# Fitting a Small Binder to a Tyrosine- and Histidine-Rich Pocket

This site asks a binder to solve several problems at once. A greasy pocket is lined with aromatic and branched side chains, but histidines and a glutamine sit among them. Beside it runs a strand rich in tyrosine, and beyond that lie a polar loop and a pair of acidic residues. A good binder must fill the pocket, cover the tyrosines and still satisfy the polar groups around them.

The target is an AraC family ligand-binding domain-containing protein from Vibrio; proteins of this family are typically transcription regulators. The binder is a 66-residue minibinder. Structures and outcomes alike were computed, not measured: each effect came from comparing how a structure prediction model rated the interface with and without the edit.

Target sequence: MEQIQYYATDHDQLSLIEAKYHKFAFQRHYHLDFHLGLITHGEQKFHYQGSHHQVGHGQIVIMPPDELHDGQSKLASGYQVNVFSIEPHLLSDLADLKQNGQIIRFNELIISDPQIFSQLSNLHALLRRENLSQLTKDCLPFEGFNQLFDRYGSLARQKVIPLGKQSLNTL

Starting design: SILSFFLRKPVFVDKDNPEEQREKFRKLIEEAIESVKKEAGKELTDQELIDLTSKVLFSKGFFFVW

In silico complex, binder last:
């Protein structure tokens, strides 16, 4: 039986999902946020950018905004996932990226890193608690995502368009 | 806002008219929020409103995927 629970946080640009999926198979879709999915039980399979992928317990999926993908349980017993839904601007702010012309990206779709998985699992649980001080709630995302960004994040430069001319475009 | 919270959820691409689909989705969310507020008859926290609204949307066949 599918069970989906959503949580707002004190950050308007960050929300959380706790989910258990069984037979429900996602049609092709995209979302406007980064989704960081922590697989806590079972295995998911999905198609993304012409390839088939599988993820299981202890792995992290980083699905970028505006990217088509689907999803379903690999196992008849289903899978469970804890998801961070993060607006791109918040992700840049959390990484303390204040330089003009730079955005954060991740080069790995799937991460197998037990330390990062544990840290993000703890962050997900802490952000759902209501008895934290406001200062703690304000700082948690910056502290909790720090090592993820250090190990797996990178900076990408936005295109530079000369003043008064729109002649060169690079990806 | 709670409307904004739900509007950022995934969009399916297999529809012939995605802009019309998104407008229909916005109206469904607005209707679900109003229905929940009306039936509650009291002030709800943001989290209570999210919980109840998501249940209404699920009952209409909208699974929020990731």
């Amino acid at each position: 039986m599918e069970q989906i629970q959503y949580y707002a946080t004190d950050h308007d640009q960050l929300s959380l999902i706790e989910a258990k999926y069984h037979k429900f198979a996602f049609q092709r879709h995209y979302h406007l946020d980064f989704h960081l999915g922590l697989i806590t039980h079972g295995e998911q399979k999905f198609h993304y950018q012409g390839s088939h992928h599988q993820v299981g317990h202890g792995q992290i999926v980083i699905m970028p905004p505006d990217e088509l993908h689907d999803g379903q349980s690999k196992l008849a017993s289903g899978y469970q996932v804890n998801v961070f839904s993060i607006e791109p601007h918040l992700l840049s702010d959390l990484a303390d990226l204040k330089q003009n012309g730079q955005i954060i990206r991740f080069n790995e779709l799937i991460i197998s890193d037990p330390q990062i998985f544990s840290q993000l699992s703890n962050l997900h649980a802490l952000l759902r608690r209501e008895n934290l001080s406001q200062l703690t709630k304000d700082c948690l995302p910056f502290e909790g995502f720090n090592q993820l960004f250090d190990r797996y994040g990178s900076l990408a430069r936005q295109k530079v368009i000369p003043l008064g001319k729109q002649s060169l475009n690079t990806l | 806002s709670i409307l904004s919270f739900f509007l950022r959820k995934p969009v399916f691409v297999d529809k012939d008219n995605p802009e019309e689909q998104r407008e229909k989705f916005r109206k469904l969310i607005e209707e679900a929020i109003e229905s929940v507020k009306k039936e509650a008859g009291k002030e709800l926290t943001d989290q209570e409103l999210i919980d109840l609204t998501s249940k209404v949307l699920f009952s209409k066949g909208f699974f929020f995927v990731w």

In the starting model, the binder's helix 1 laid Phe5 and Phe6 against the target's Tyr6, while Arg8 faced the target's Asp33 and Glu87. The loop after helix 1 ran along target residues His29 and Tyr30. Helix 3 also leaned on Tyr6, and the C-terminal tail ended with Trp66 in the pocket. Each edit below was made on the parent, meaning the best design so far.

## The pocket and the histidine loop

Trial 1 combined Ile50→Val on helix 3 with Trp66→Glu at the C-terminus. Ile50 touched the target's Tyr6 and Ala8. Trp66 filled the pocket, meeting Tyr21, Phe26, His35, Val61, Val81 and Val83 among others, with a hydrogen bond to Tyr79. The double mutant was predicted to bind more weakly, so the parent stayed. Val50 kept only Tyr6, and Glu66 kept Phe26 and a hydrogen bond to His69. A small charged side chain is probably a poor substitute for a large aromatic one in a mostly nonpolar pocket, though the pair does not show how much each edit cost.

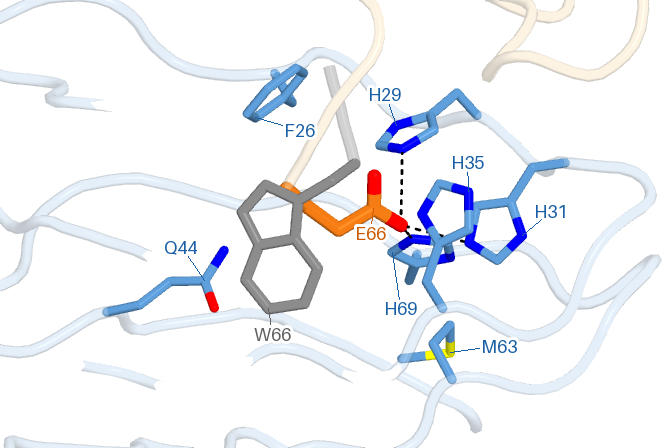
Close-up of Trp66→Glu, with the old side chain in gray, the new one in orange and target residues, including Phe26, His35 and His69, in blue. Throughout, dashed lines are the polar contacts of just the one model drawn; some don't hold up in repeat predictions, and the text doesn't count them.

Trial 2 made one edit, Val11→Asn, in the loop after helix 1. Val11 lay against the target's Tyr30 and shared a backbone-to-backbone hydrogen bond with it. The edit came out ahead in the prediction, and the Asn11 design became the parent. Asn11 now rested on His29. Nearby, Phe12 reached Leu32, and the backbone of Trp66 gained a hydrogen bond to His29. The polar side chain may simply suit this histidine-lined stretch better than valine did.

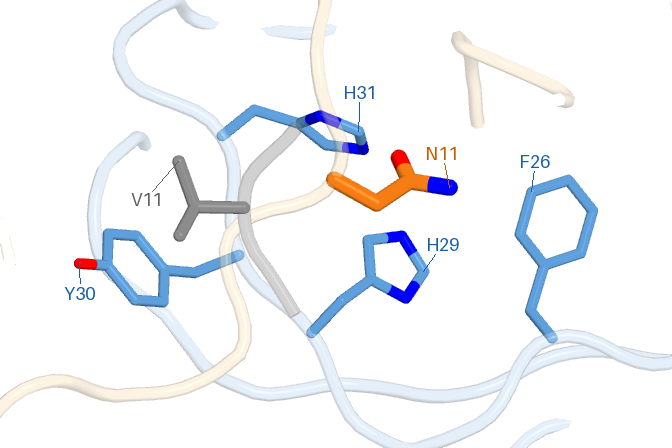
Close-up of Val11→Asn beside target residues His29, Tyr30 and His31.

## Helix 1 and the loop that follows it

Trial 3 paired Lys9→Glu on helix 1 with Phe12→Met in the loop. In the parent, Lys9 lay on the target's Tyr6 and hydrogen-bonded to Ser15; Phe12 covered Tyr30 and Leu32 and held a backbone-to-backbone hydrogen bond with Tyr30. The pair was expected to reduce affinity by a large margin, and the parent was kept. Yet Glu9 preserved both of the lysine's contacts, and Met12 lost only Leu32. Elsewhere, Arg8 lost its salt bridge with Glu87. These modest changes do not account for so large a drop, nor do they say which edit caused it.

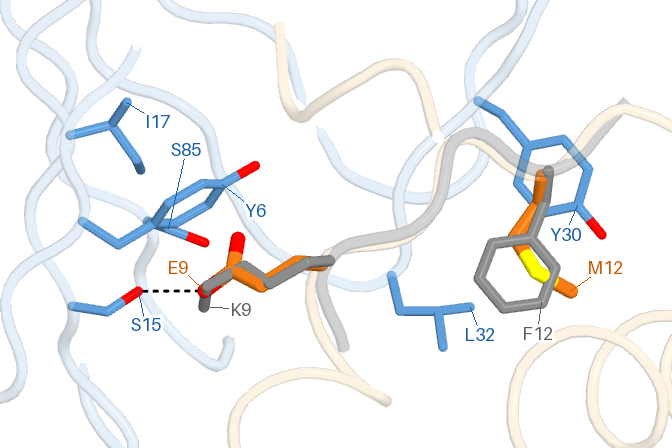
Close-up of Lys9→Glu and Phe12→Met, with target residues including Tyr6, Ser15, Tyr30 and Leu32.

Trial 4 tested Arg8→Met on helix 1. Arg8 formed a salt bridge with the target's Glu87 and lay along it. The methionine version came out behind in the prediction, leaving the parent in place. Met8 touched Leu32, Asp33 and Glu87, so contact was not lacking. What it could not offer was a positive charge for the acidic residues, which is the likely reason for the loss.

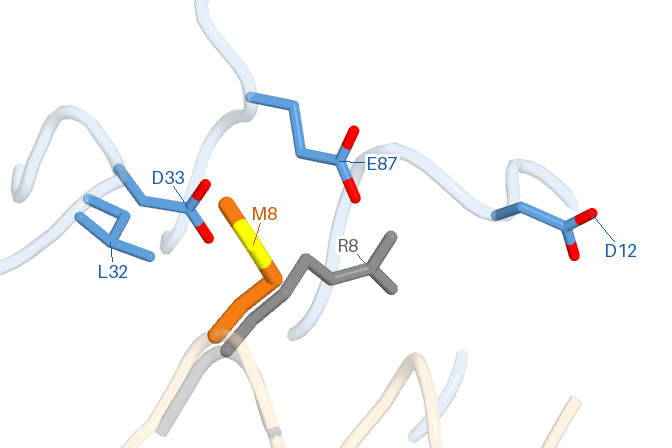
Close-up of Arg8→Met beside target residues Leu32, Asp33 and Glu87.

Trial 5 was Phe12→Glu, at the loop position that covered the target's Tyr30 and Leu32. It was predicted to bind far more weakly, and the parent did not change. Glu12 made only passing contact with Arg28 and His29, and the backbone hydrogen bond with Tyr30 was gone. Asn11 also came away from His29. Here a single edit was at work, and the likely problem is a charged side chain where a nonpolar one had been.

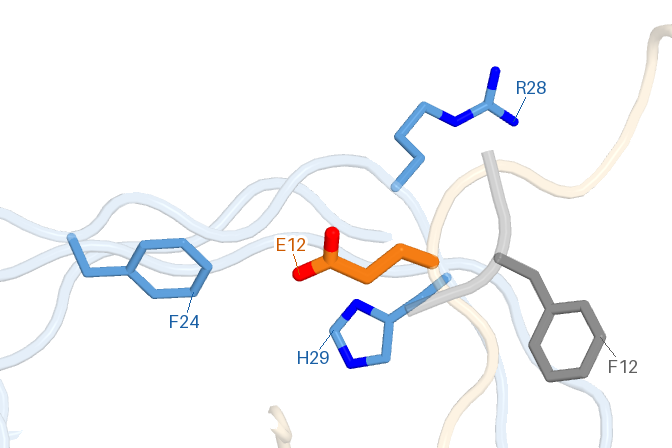
Close-up of Phe12→Glu, with the old binder laid onto the new pose and target residues Phe24, Arg28 and His29 drawn.

Trial 6 joined Phe12→Ile in the loop to Phe63→Asn in the C-terminal tail. Phe12 had the contacts just described, and Phe63 sat against the target's Glu2, Ile4 and Phe24. Together the edits were expected to reduce affinity, and the parent was retained. The binder shifted in the model: Ile12 met Gln27 instead, and Asn63 held no lasting contact. Asparagine is small and polar, so it probably fills the space beside Ile4 and Phe24 poorly, but the share of each edit is unknown.

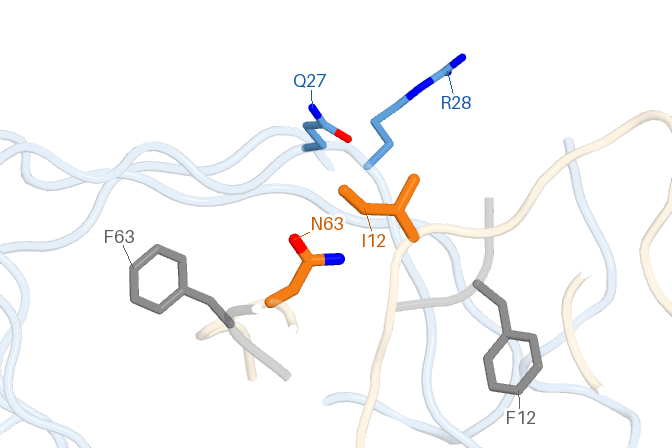
Close-up of Phe12→Ile and Phe63→Asn, with the old binder laid onto the new pose and target residues Gln27 and Arg28 drawn.

Trial 7 replaced a loop lysine, Lys15→Leu. The lysine lay on the target's Tyr30, and its side chain hydrogen-bonded to the backbone of Asp66. The change came out behind in the prediction; the parent stood. Leu15 found no stable partner, and Phe12 lost both its hydrogen bond with Tyr30 and its contact with Leu32. Leucine's side chain cannot form hydrogen bonds, which probably explains part of the loss.

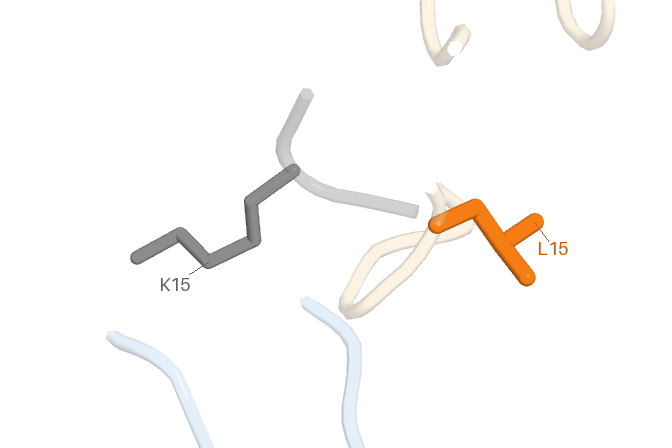
Close-up of Lys15→Leu, with the old binder laid onto the new pose and no target residue near enough to be drawn.

Trial 8 was Pro10→Trp, at the start of the same loop. Pro10 only grazed the target's Tyr30 and His31. With tryptophan there, the design was predicted to bind more weakly, so the parent carried on. Trp10 grazed the same two residues despite its size, and Gln47 on helix 3 lost its contact with Tyr7. Those contacts give no clear reason for the result.

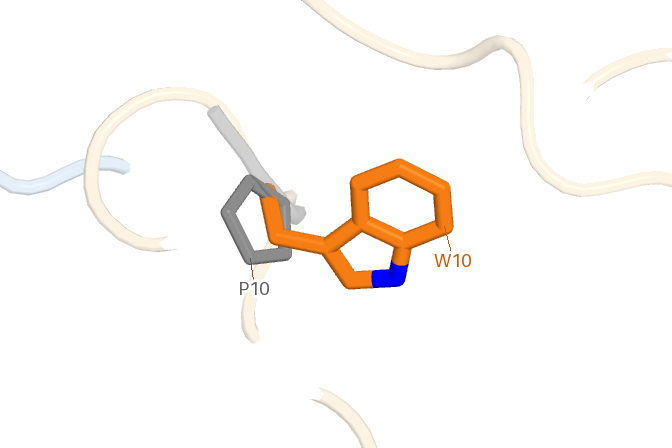
Close-up of Pro10→Trp, with no target residue near enough to be drawn.

## Loop, helices and tail together

Trial 9 combined Val13→Thr in the loop with Phe58→Leu on helix 3. Val13 skimmed the target's Arg28, His29 and Tyr30, while Phe58 touched Ile4. This pair was expected to enhance affinity, and it became the new parent. Thr13 settled against His29, and Leu58 kept Ile4. Asp14 and Phe63 gained backbone hydrogen bonds, to Tyr30 and Tyr6 respectively, though Phe63 left Ile4 and Phe24. A more polar side chain may suit the surroundings of His29, but the two edits were not tested apart.

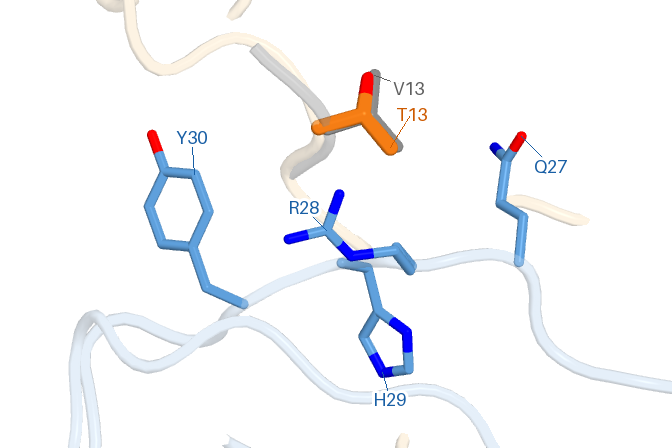
Close-up of Val13→Thr beside target residues Gln27, Arg28, His29 and Tyr30.

Trial 10 placed two histidines on helix 1, Phe5→His and Arg8→His. Phe5 covered the target's Tyr6, Tyr7, Ala8 and Ser15. Arg8 made salt bridges with Asp33 and Glu87 and hydrogen-bonded to the backbone of Leu32. The double edit came out behind in the prediction, and the parent was unchanged. His5 was left with a hydrogen bond to Tyr6, and His8 with one to Asp33 plus contacts with Leu32 and Glu87. Histidine is smaller than phenylalanine and less reliably charged than arginine, so either swap could have hurt.

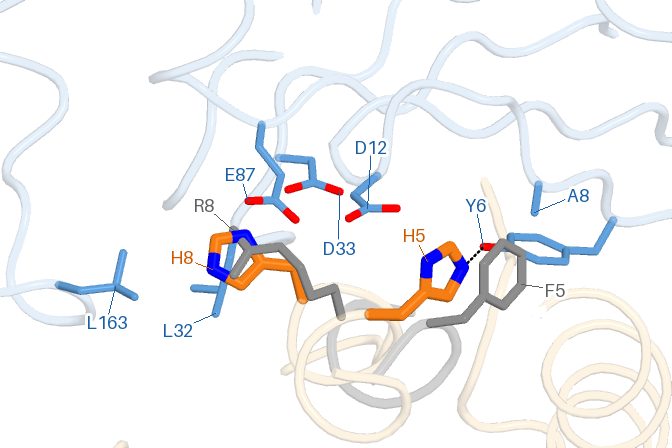
Close-up of Phe5→His and Arg8→His, with target residues including Tyr6, Ala8, Asp33 and Glu87.

Trial 11 paired Lys9→Leu on helix 1 with Val65→Gly in the tail. Lys9 lay on the target's Tyr6 and hydrogen-bonded to Ser15. Val65 touched Tyr6 and Ile17, and its backbone hydrogen-bonded to Tyr21. The pair was predicted to bind more tightly and was carried forward as the parent. Leu9 kept Tyr6 but gave up Ser15, while Gly65 had only light contacts. Asn11 gained a hydrogen bond to His31, and Phe63 returned to Glu2 and Ile4. Nonpolar leucine may be a better match for the ring of Tyr6, but neither edit can be credited alone.

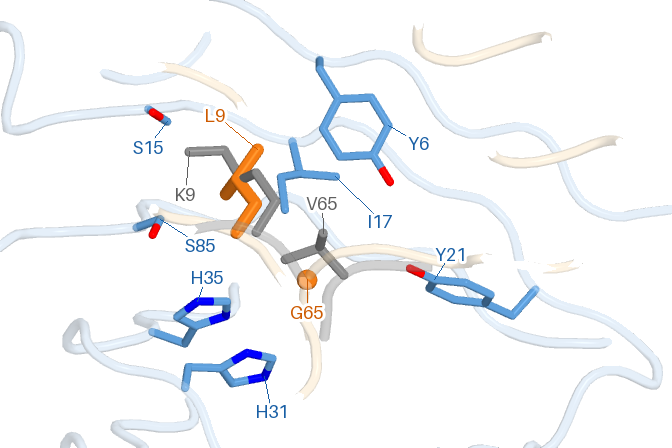
Close-up of Lys9→Leu and Val65→Gly, with target residues including Tyr6, Ser15, Ile17 and Tyr21.

## Loop and tail, revisited

Trial 12 put valine back into the loop with Asn11→Val. Asn11 rested on the target's His29 and hydrogen-bonded to His31. The reversal was expected to reduce affinity strongly, so the parent kept its asparagine. Val11 still touched His29 but lost the bond to His31, which a valine side chain cannot make. Trp66 also lost hydrogen bonds to His31 and Gln44, and Arg8 its salt bridge with Asp33.

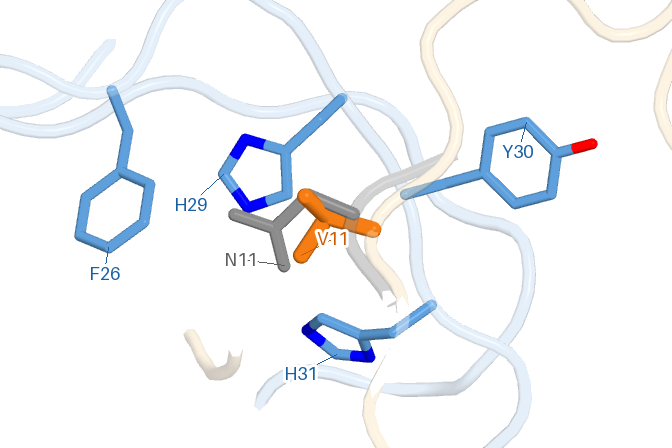
Close-up of Asn11→Val beside target residues Phe26, His29, Tyr30 and His31.

Trial 13 joined Phe12→Leu in the loop to Phe63→Tyr in the tail. Phe12 covered the target's Tyr30 and Leu32, and Phe63 covered Glu2, Ile4 and Phe24. The prediction showed essentially no change, and the parent was kept. Leu12 and Tyr63 reproduced all of those contacts, including the backbone hydrogen bond between residue 12 and Tyr30. Both replacements are still sizeable and largely nonpolar, which probably explains the tolerance.

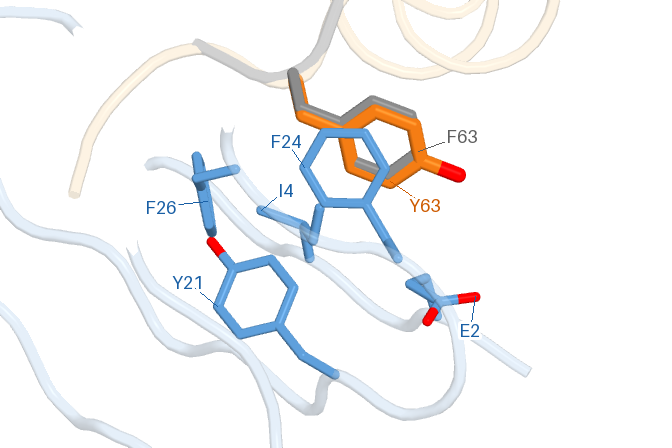
Close-up of Phe63→Tyr, with target residues including Glu2, Ile4 and Phe24.

Trial 14 combined Phe5→Asp on helix 1 with Phe12→Ile in the loop. Phe5 spanned the target's Tyr6, Tyr7, Ala8 and Ser15; Phe12 was as before. The pair was predicted to bind more weakly, and the parent remained. Asp5 touched only Ala8 and lay close to the target's Asp12, while Ile12 kept Tyr30 but not Leu32. Two negative charges repel, so Asp5 is a plausible culprit, though not an isolated one.

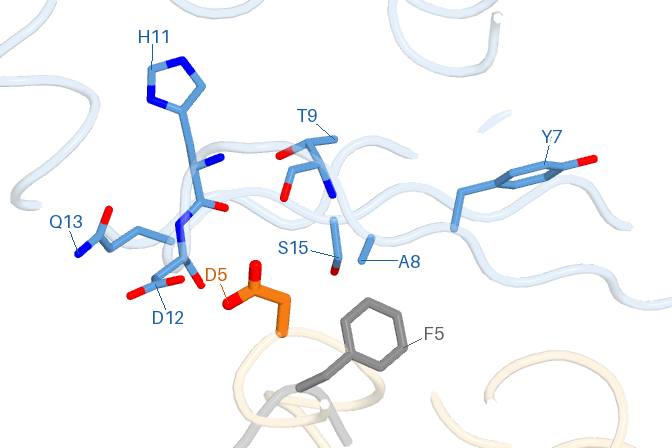
Close-up of Phe5→Asp, with target residues including Tyr7, Ala8, Asp12 and Ser15.

Trial 15 returned to the loop with Asn11→Lys, replacing the residue that met the target's His29 and His31. It came out far behind in the prediction, and the parent held. Lys11 touched Phe26 and His29 but did not keep the hydrogen bond to His31. Trp66 lost its hydrogen bonds to His31 and Gln44, as it had with Val11. The longer, charged side chain probably fits this spot less well than the compact, neutral asparagine.

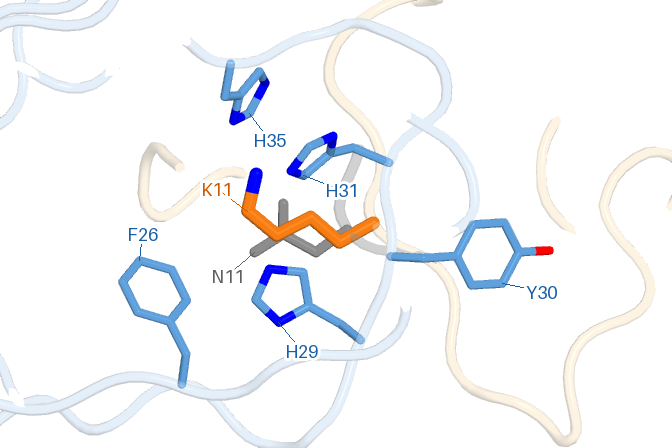
Close-up of Asn11→Lys, with target residues including Phe26, His29 and His31.

## Helix 3, the tail and helix 2

Trial 16 was Asp51→Thr on helix 3, where the aspartate came only loosely near the target's Gln5 and Tyr6. Predicted affinity was about level with the parent, which was kept. Thr51 gained a hydrogen bond to Gln5, but Trp66 lost its own to Gln44. The two changes may have offset each other.

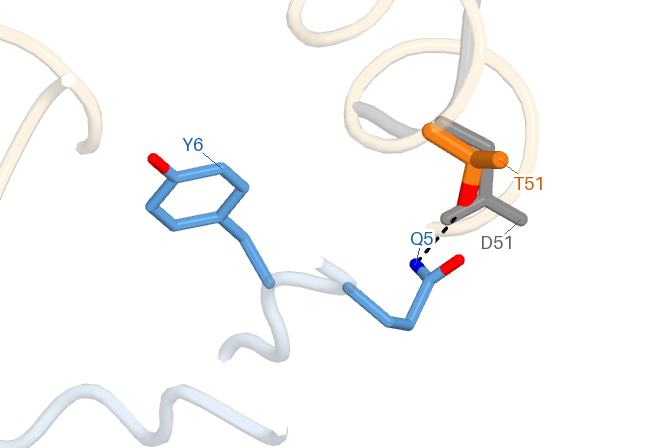
Close-up of Asp51→Thr beside target residues Gln5 and Tyr6.

Trial 17 tested Phe64→Leu in the tail. Phe64 lay on the target's Tyr6 and hydrogen-bonded to it through its backbone. The edit was expected to leave affinity about where it was, and the parent stayed. Leu64 repeated both contacts, as a nonpolar side chain with an unchanged backbone plausibly could.

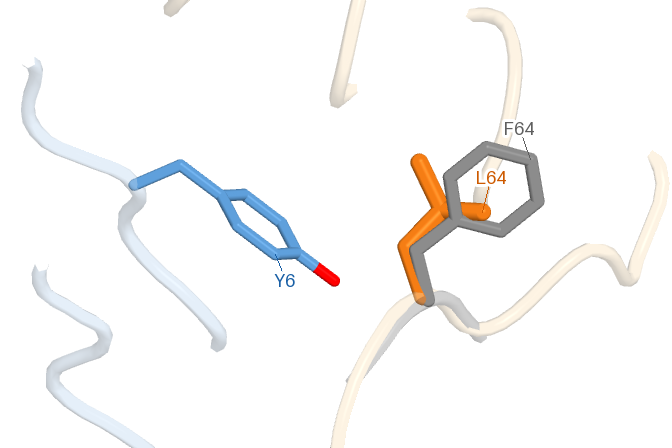
Close-up of Phe64→Leu beside target residue Tyr6.

Trial 18 changed Arg22→Leu on helix 2, where the arginine brushed the target's Leu32. It came out neither ahead nor behind in the prediction, so the parent was not replaced. Leu22 met two other target residues, Leu168 and Leu171, a natural nonpolar match, while Trp66 lost its contact with His35. Why the new contacts brought no predicted benefit is unclear.

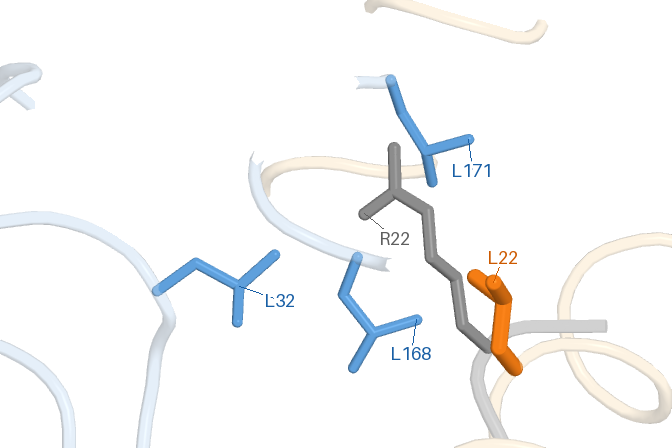
Close-up of Arg22→Leu beside target residues Leu32, Leu168 and Leu171.

Trial 19 was Pro18→Glu, also on helix 2, where the proline brushed the target's Tyr30. Predicted binding was again about equal, and the parent was kept. Glu18 gained contact and a hydrogen bond with Tyr30, but it also sat near the target's Asp66. Repulsion between like charges may have cancelled the benefit.

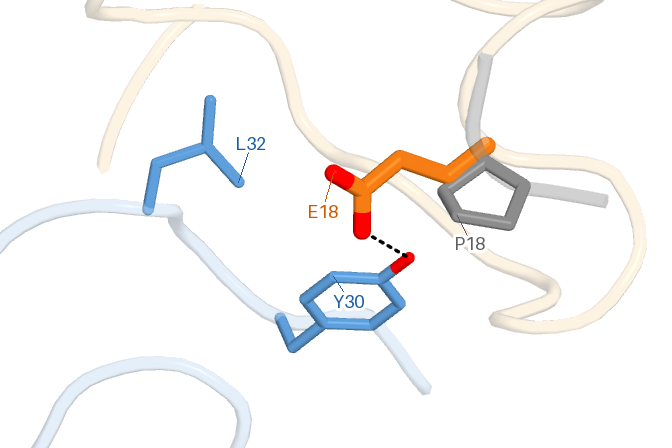
Close-up of Pro18→Glu beside target residues Tyr30 and Leu32.

The overall best was therefore the parent set in trial 11, carrying Lys9→Leu, Val11→Asn, Val13→Thr, Phe58→Leu and Val65→Gly. It was predicted to bind far more tightly than the starting design, with a confidently modelled interface. Whether it binds in reality is unknown.

Final design: SILSFFLRLPNFTDKDNPEEQREKFRKLIEEAIESVKKEAGKELTDQELIDLTSKVLLSKGFFFGW

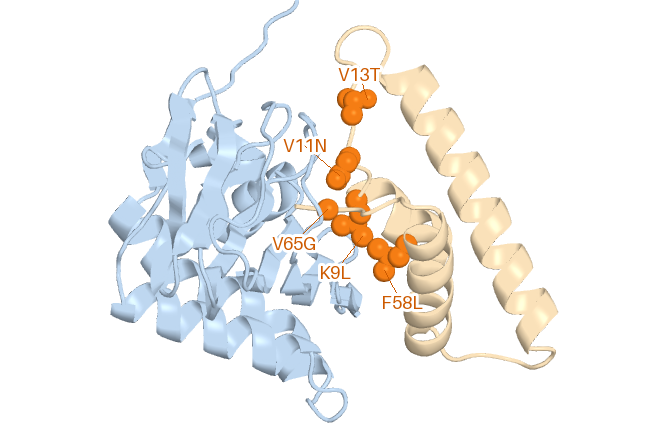
The whole final complex, with the target in pale blue, the binder in pale orange and the side chains that differ from the start as orange spheres.

## What this target wants from a binder

The predictions favor a large aromatic residue at binder position 66, where tryptophan fills the pocket around the target's Tyr21, Phe26 and Val81. Glutamate did poorly there, though only in a pair.

Position 11 gives the clearest lesson. The predictions favor asparagine beside the target's His29 and His31: valine lost to it in two different parents, and lysine fell far behind. At position 12, a nonpolar side chain is favored over Tyr30 and Leu32. Glutamate alone was heavily penalized. Leucine was tolerated alongside Tyr63, whereas the methionine and isoleucine pairs did worse for reasons that remain unresolved.

On helix 1, the predictions favor arginine at position 8, facing Asp33 and Glu87, since methionine alone was worse. Phenylalanine is favored at position 5, over the target's Tyr6 and Tyr7, although histidine and aspartate were tried there only in pairs. Lysine is favored at position 15 for its hydrogen bond to the backbone of Asp66, and proline over tryptophan at position 10.

Leu9 with Gly65, and Thr13 with Leu58, are favored as pairs; their separate contributions are unknown. In the tail, Phe63 could become tyrosine alongside Leu12, but asparagine appeared in a weaker pair. Positions 18, 22, 51 and 64 tolerated the single edits tried, so they look like places to adjust other properties.

What to avoid, on these predictions, is charge in place of the nonpolar contacts at position 12, and probably at 5 and 66, as well as the loss of the polar or charged groups at 8, 11 and 15. A new contact is not enough by itself: several edits gained one without any predicted improvement.